The target is a DUF1257 domain-containing protein from an unclassified Synechococcus, possibly a single domain of it: MFDKAGIQTVSHLSILPTALTDLDRLASVLVAQGYRVEREGRLIGFAGESLRFDLKATSCAGIHFAWRRSASGPQLELIADLERQGASDTYQPRLQRILRLYALSQALDEVEASPALKDVCAC

The starting binder is a nanobody (VHH): EVQLVESGGGLVQAGGSLRLFCAASGFTSSDYDIAWLRQAPGKRREWVALITSDDIKFYADSVKDRFTISRDNAKNTVSLQMNSLKPEDTAIYFCARFEGLTASLWGQGTQVTVSS

Predicted complex (target, then binder):
Amino acid sequence: MFDKAGIQTVSHLSILPTALTDLDRLASVLVAQGYRVEREGRLIGFAGESLRFDLKATSCAGIHFAWRRSASGPQLELIADLERQGASDTYQPRLQRILRLYALSQALDEVEASPALKDVCAC
Amino acid sequence: EVQLVESGGGLVQAGGSLRLFCAASGFTSSDYDIAWLRQAPGKRREWVALITSDDIKFYADSVKDRFTISRDNAKNTVSLQMNSLKPEDTAIYFCARFEGLTASLWGQGTQVTVSS
């Protein structure tokens, strides 16, 4: 968030709940999309705040995403670096693409054989 | 008529290469996510490779760096280049069209047999 003088005001790291539960699947999806992936570290915000992450992804353009396991359940939390939100119109589209491929990867593991495959391709 | 038809299967020696083709009819393949899957004798069907409508390519660990999925929009086909084939790659290979998270259309399959 910028102040009245246009000086960039440092924002805190935001912790956002997600429906994701599988770090290894998420890492695979990120690698497939060209992200450099790092496990277990700390994300440092502009104000010096520090949050532990279990997985961080960085694009070659410098946009990054980080996740950690929730303390209260199996779900992952997104650690959002808000100082980049106003400057990047690719943040949300990239996040949506990551989530879509994660969901599709999960669906691929659950594909069941069609009854038609036991019988020669019947109409 | 809306269909997918696989071709290119056959018998090949271990270490060899084979290229499979998935021809789409009645719809534009680039509007959909297209996956290759395979089923070996006595095993459950497993996915092999995926190409999304925006050209993201994703591979199962067992075939990564050996198989390459690609799309030819002019021919309305998706192909699977299979290199360094192993006997464990022996299976019937299917292509499937995904709508969202659901496989909405399947091909008939093409047999690939890798001999040692």

The site is mostly helical. It includes a hydrophobic stretch of the target (L101, A103, L104, A107, L108 and the loop residue V111), the arginines R97 and R100, and a second helical patch at S28, V29, A32 and Q33. At the start, binder D33 forms a salt bridge with target R100, and binder D54 forms one with R97. Binder L50, F98 and L101 lie against the hydrophobic stretch, F58 reaches the second patch, and framework residues cover L108, V111 and L117.

Residues are numbered sequentially along each chain, without an antibody numbering scheme, and every mutation is in the binder. All structures and binding effects described here are computed, not measured.

What happens if the first trial puts D33G in CDR1 and L101K in CDR3? The design ranks far worse than the start and has no reliable pose. Binder D33 pairs with target R100 and leans on L104, while binder L101 rests against target A103, L104 and A107. Glycine removes the acid and lysine brings a charge to a nonpolar surface, so either could be responsible.

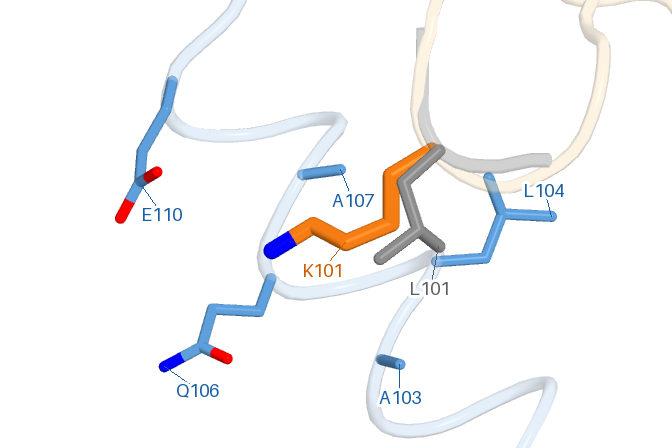
L101K is laid onto the earlier pose near target A103, L104 and A107, with the old side chain gray, the new one orange and target residues blue. The close-ups each come from a single predicted structure, whose polar contacts are dashed; the description keeps to bonds found in a majority of the models.

How do E99Q and L101A, both in CDR3, compare with the start? They are expected to hurt, and the binder cannot be placed with confidence. Binder E99 has no consistent contact to give up, so the likelier cause is that alanine is too short to cover target A103, L104 and A107 as leucine does.

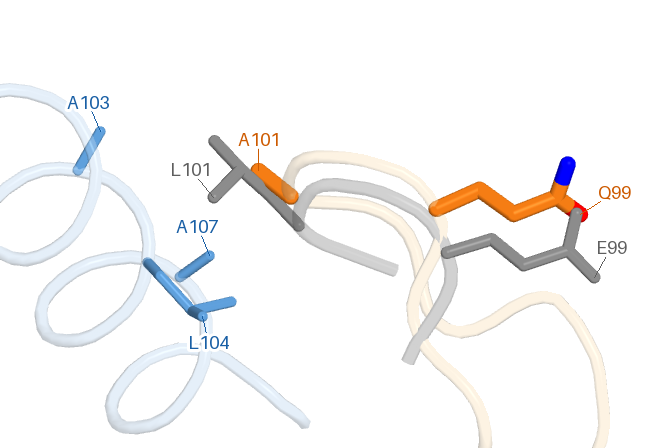
L101A and E99Q are shown with target A103, L104 and A107.

What about L50V in CDR2 together with A103P in CDR3? This pair ranks better and becomes the best design so far. The smaller valine keeps target L108 but lets go of L104, and the proline meets target V111, where alanine makes no lasting contact. Binder F58 also gains L104 and L108, and binder I56 gains target L101. Valine may leave its neighbors room to settle, and proline may stiffen the loop, but their effects cannot be separated.

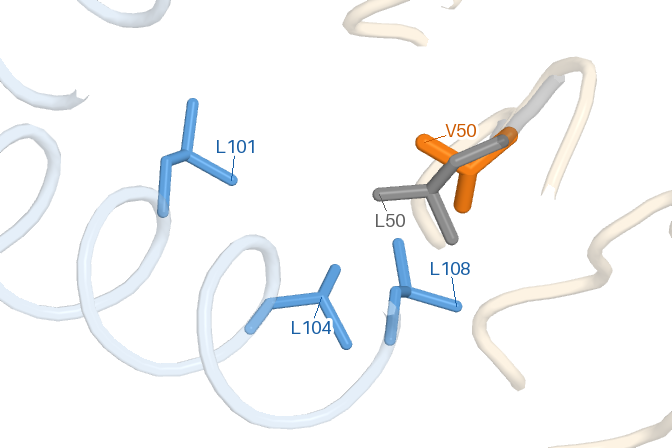
L50V is shown with target L101, L104 and L108.

With V50 and P103 in place, what do D33I and L101G do? The result ranks far worse, with no dependable pose. Isoleucine cannot replace the salt bridge to target R100, and glycine has no side chain to lay against A103, L104 and A107. Both losses plausibly contribute.

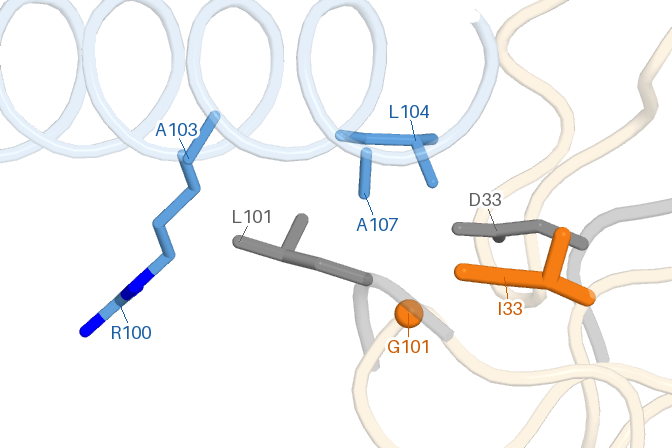
L101G and D33I are shown with target R100, A103, L104 and A107.

How does D33L fare alone? It is expected to reduce affinity. Leucine still touches target L104, but the salt bridge to R100 disappears and the binder shifts. Because nothing else is mutated, this trial suggests that nonpolar contact at position 33 does not make up for the aspartate's charge.

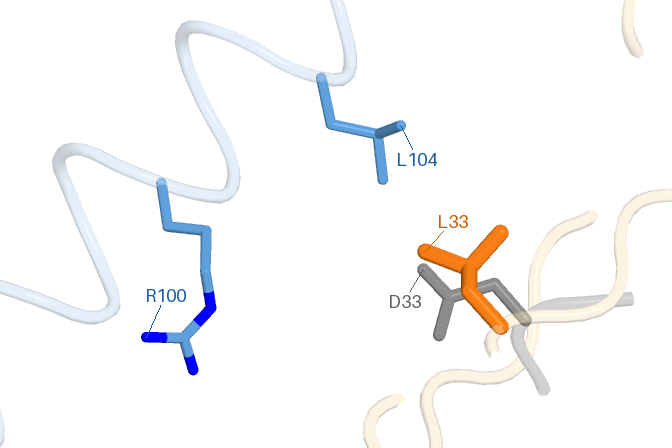
D33L is shown with target R100 and L104.

Where do two leucines in CDR2, T52L and F58L, leave the design? It ranks worse than the best design so far. Binder T52 only grazes target R100, L101 and L104, whereas leucine presses against them. Position 58 trades target L104, S105 and L108 for L101. Binder W47 gains target E112, V50 gains L104, and the K57 backbone hydrogen-bonds to Q33, while D33 loses L104. The interface rearranges, but these contacts do not clearly explain the decline.

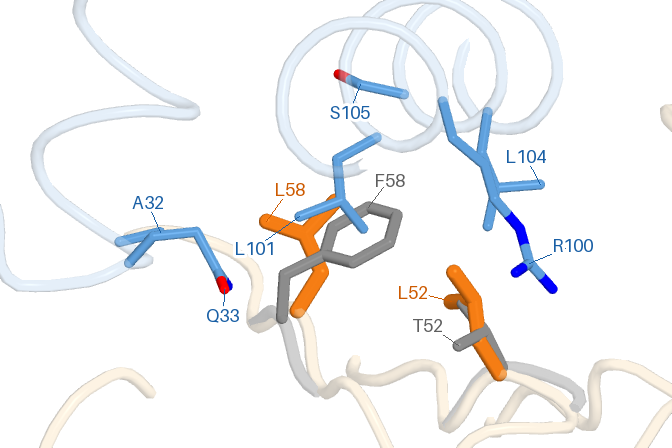
F58L and T52L are shown with target A32, Q33, R100, L101, L104 and S105, with the old binder laid onto the new pose.

What follows from D54R and I56T, also in CDR2? The variant ranks far worse, and its placement is uncertain. Binder D54 pairs with target R97, so an arginine there would be expected to turn attraction into repulsion. Threonine also offers less nonpolar surface than isoleucine does to target L101.

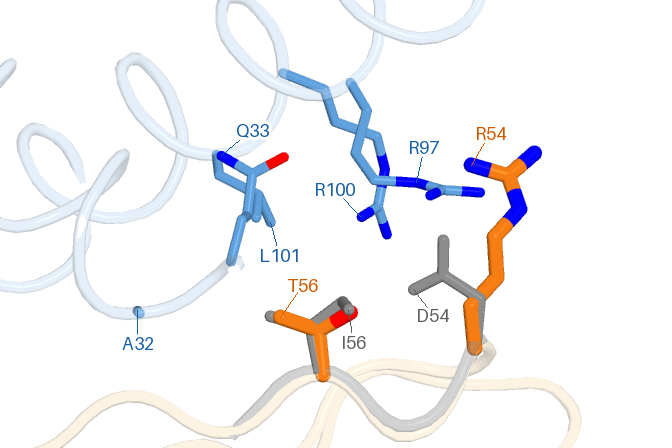
I56T and D54R are laid onto the earlier pose beside target A32, Q33, R97, R100 and L101.

Suppose the mutations are D33S and L101Q: how does the design respond? They are expected to hurt. Serine loses the salt bridge to target R100 and only brushes L104. Glutamine holds on to target A103 but gives up L104 and A107. Neutral polar groups seem to supply neither the charge needed at one position nor the hydrophobic cover needed at the other.

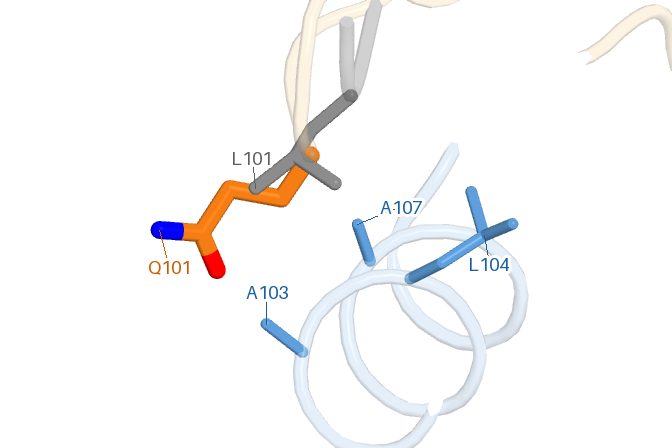
L101Q is shown with target A103, L104 and A107.

What does the single mutation D54E do? It is expected to enhance affinity, and E54 joins V50 and P103 in the best design so far. The acid, now one carbon longer, switches its salt bridge from target R97 to R100, which binder D33 also engages. Binder F58 leaves target L104, S105 and L108 for V29 and L101. The extra reach probably allows a more favorable fit against the arginine and the surrounding surface.

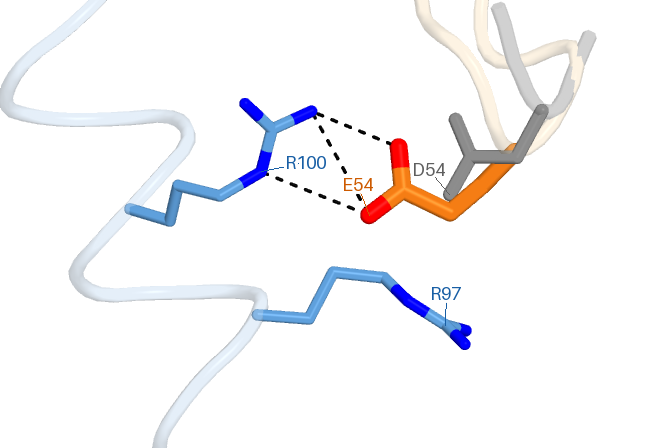
D54E is shown with target R97 and R100.

How does that design respond to F58V in CDR2 and F98K in CDR3? It ranks far worse, and no trustworthy pose emerges. Binder F58 lies on target V29, A32 and L101, and F98 on L108. Valine may be too short to span the first surface, and lysine would carry a charge into the hydrophobic center of the site.

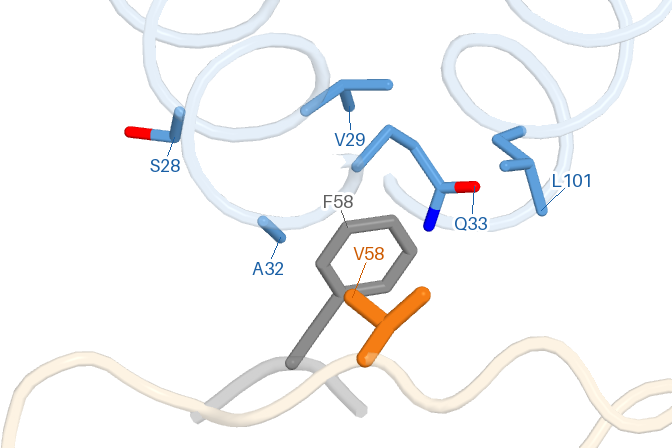
F58V is shown with target S28, V29, A32, Q33 and L101.

What if E54D is combined with K57I in CDR2? The pair ranks worse. Aspartate bridges to both target R97 and R100, and position 57 only skims A32 with either side chain. However, binder D33 loses target L104, and I56 loses A32. The result agrees with the earlier preference for glutamate, though K57I may contribute, and it shows that an added salt bridge need not improve a design.

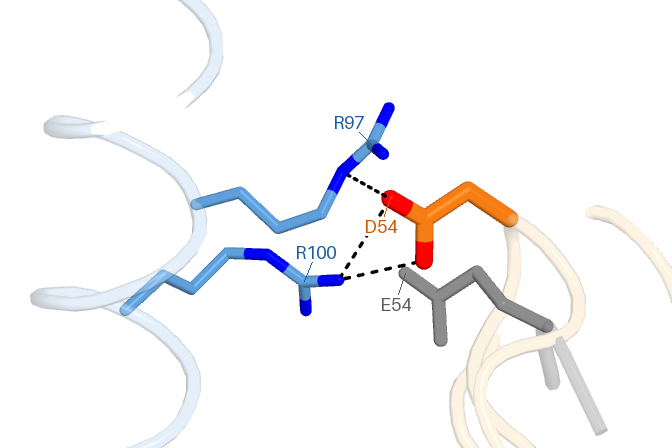
E54D is shown with target R97 and R100.

How do S53K and I56Y in CDR2 turn out? Together they are expected to reduce affinity. Binder S53 hardly reaches target R100, but lysine puts a positive charge close to it. Tyrosine keeps target Q33 and L101, gives up A32, and both packs against and hydrogen-bonds to R97. Framework R45 and W47 add hydrogen bonds to target V111 and E112, respectively. Repulsion from R100 may outweigh these gains, although the tyrosine is not tested alone.

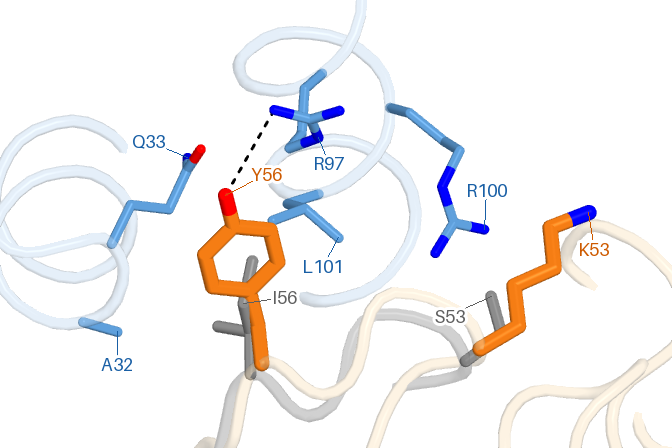
I56Y and S53K are shown with target A32, Q33, R97, R100 and L101.

What is the effect of E54R with L101W? This variant ranks far worse and lacks a convincing pose. Arginine replaces the acid paired with target R100, presumably repelling it. Tryptophan is hydrophobic, but may be too bulky for the place leucine occupies against target A103, L104 and A107.

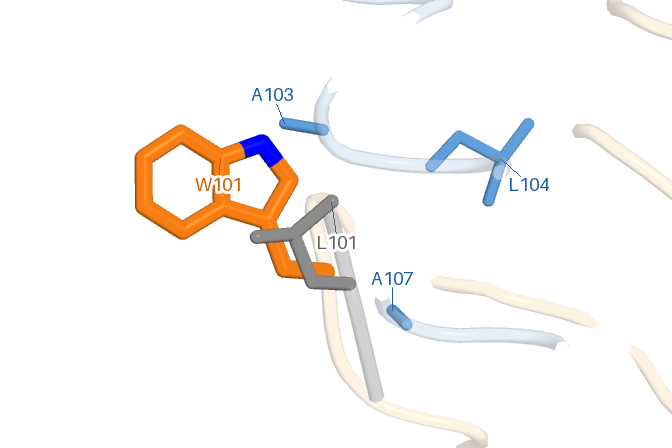
L101W is laid onto the earlier pose beside target A103, L104 and A107.

What comes of F58L together with F98W? The pair is expected to help, and both mutations are carried into the best design so far. Where F98 touches only target L108, the larger tryptophan spreads across L104, A107, L108 and V111. Leucine at 58 keeps target V29 but releases A32 and L101. Binder V50 gains target L104 as D33 loses it. Broader hydrophobic cover by W98 is the likeliest explanation, though neither mutation is isolated.

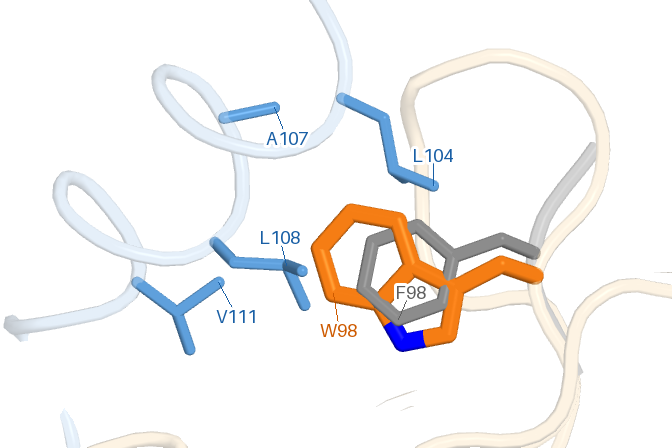
F98W is shown with target L104, A107, L108 and V111.

How do A35I in CDR1 and G100V in CDR3 affect this design? It ranks far worse. Isoleucine packs against target L108, which alanine scarcely reaches, while valine loses the glycine's faint contact with L104. Binder E54 gains contact with target R97, but L37 loses V111 and V50 loses L104. The added bulk may displace neighboring side chains, or CDR3 may need the flexibility of glycine.

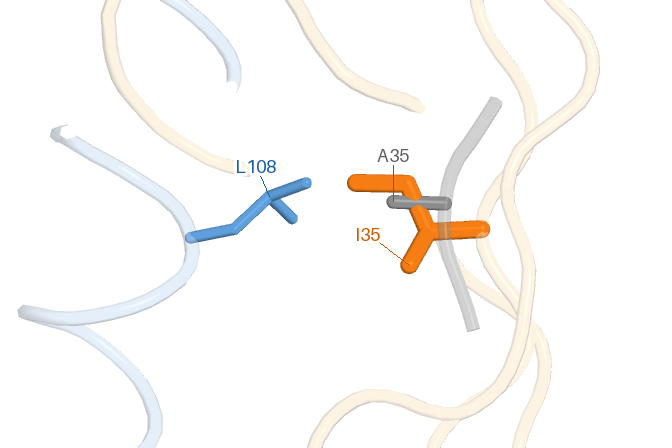
A35I is shown with target L108.

And D33E in CDR1 with S53N in CDR2? These rank worse. Glutamate preserves the salt bridge to target R100, and asparagine, like serine, only grazes that arginine. Binder E54 adds a salt bridge to R97, while V50 loses L104. That lost packing may matter, but the contacts offer no firm explanation.

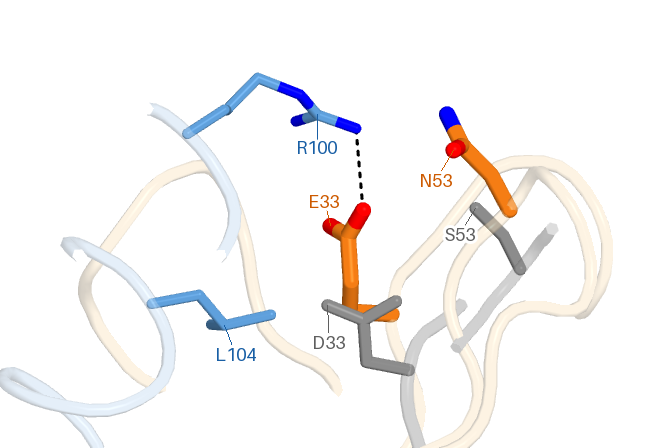
D33E and S53N are shown with target R100 and L104.

The best design overall carries L50V, D54E, F58L, F98W and A103P. It ranks far better than the start, and its predicted interface is moderately confident.

Its sequence is: EVQLVESGGGLVQAGGSLRLFCAASGFTSSDYDIAWLRQAPGKRREWVAVITSEDIKLYADSVKDRFTISRDNAKNTVSLQMNSLKPEDTAIYFCARWEGLTPSLWGQGTQVTVSS

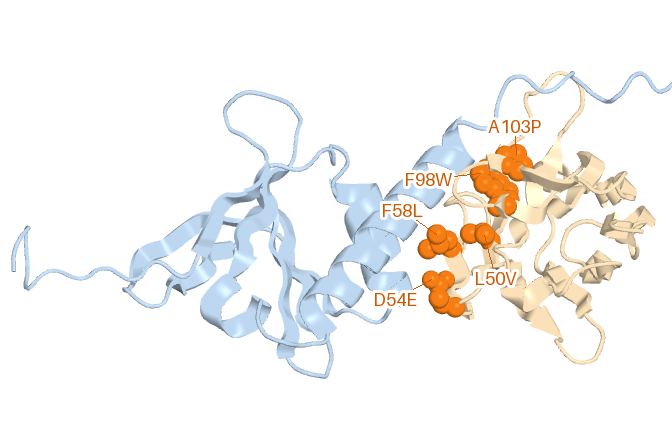
The whole final complex is shown with the target pale blue, the binder pale orange and the side chains that differ from the start as orange spheres.

The predictions favor a binder that pairs acids with target R100 and covers the neighboring helix with nonpolar side chains. The preferred acids are aspartate at binder position 33 and glutamate at 54. Tryptophan at 98, leucine at 101 and valine at 50 together cover target A103, L104, A107, L108 and V111, supported by framework L37, W47 and W106 and accompanied by proline at 103. Binder I56 and L58 extend the hydrophobic contact toward target V29, A32 and L101.

The predictions argue against removing the acid at binder position 33, placing positive charge at 53 or 54, putting lysine at 98, making 101 smaller, polar or much larger, and enlarging 35 and 100 together. Most of these warnings come from paired mutations, so the single-mutation evidence for D33 and E54 is the firmest.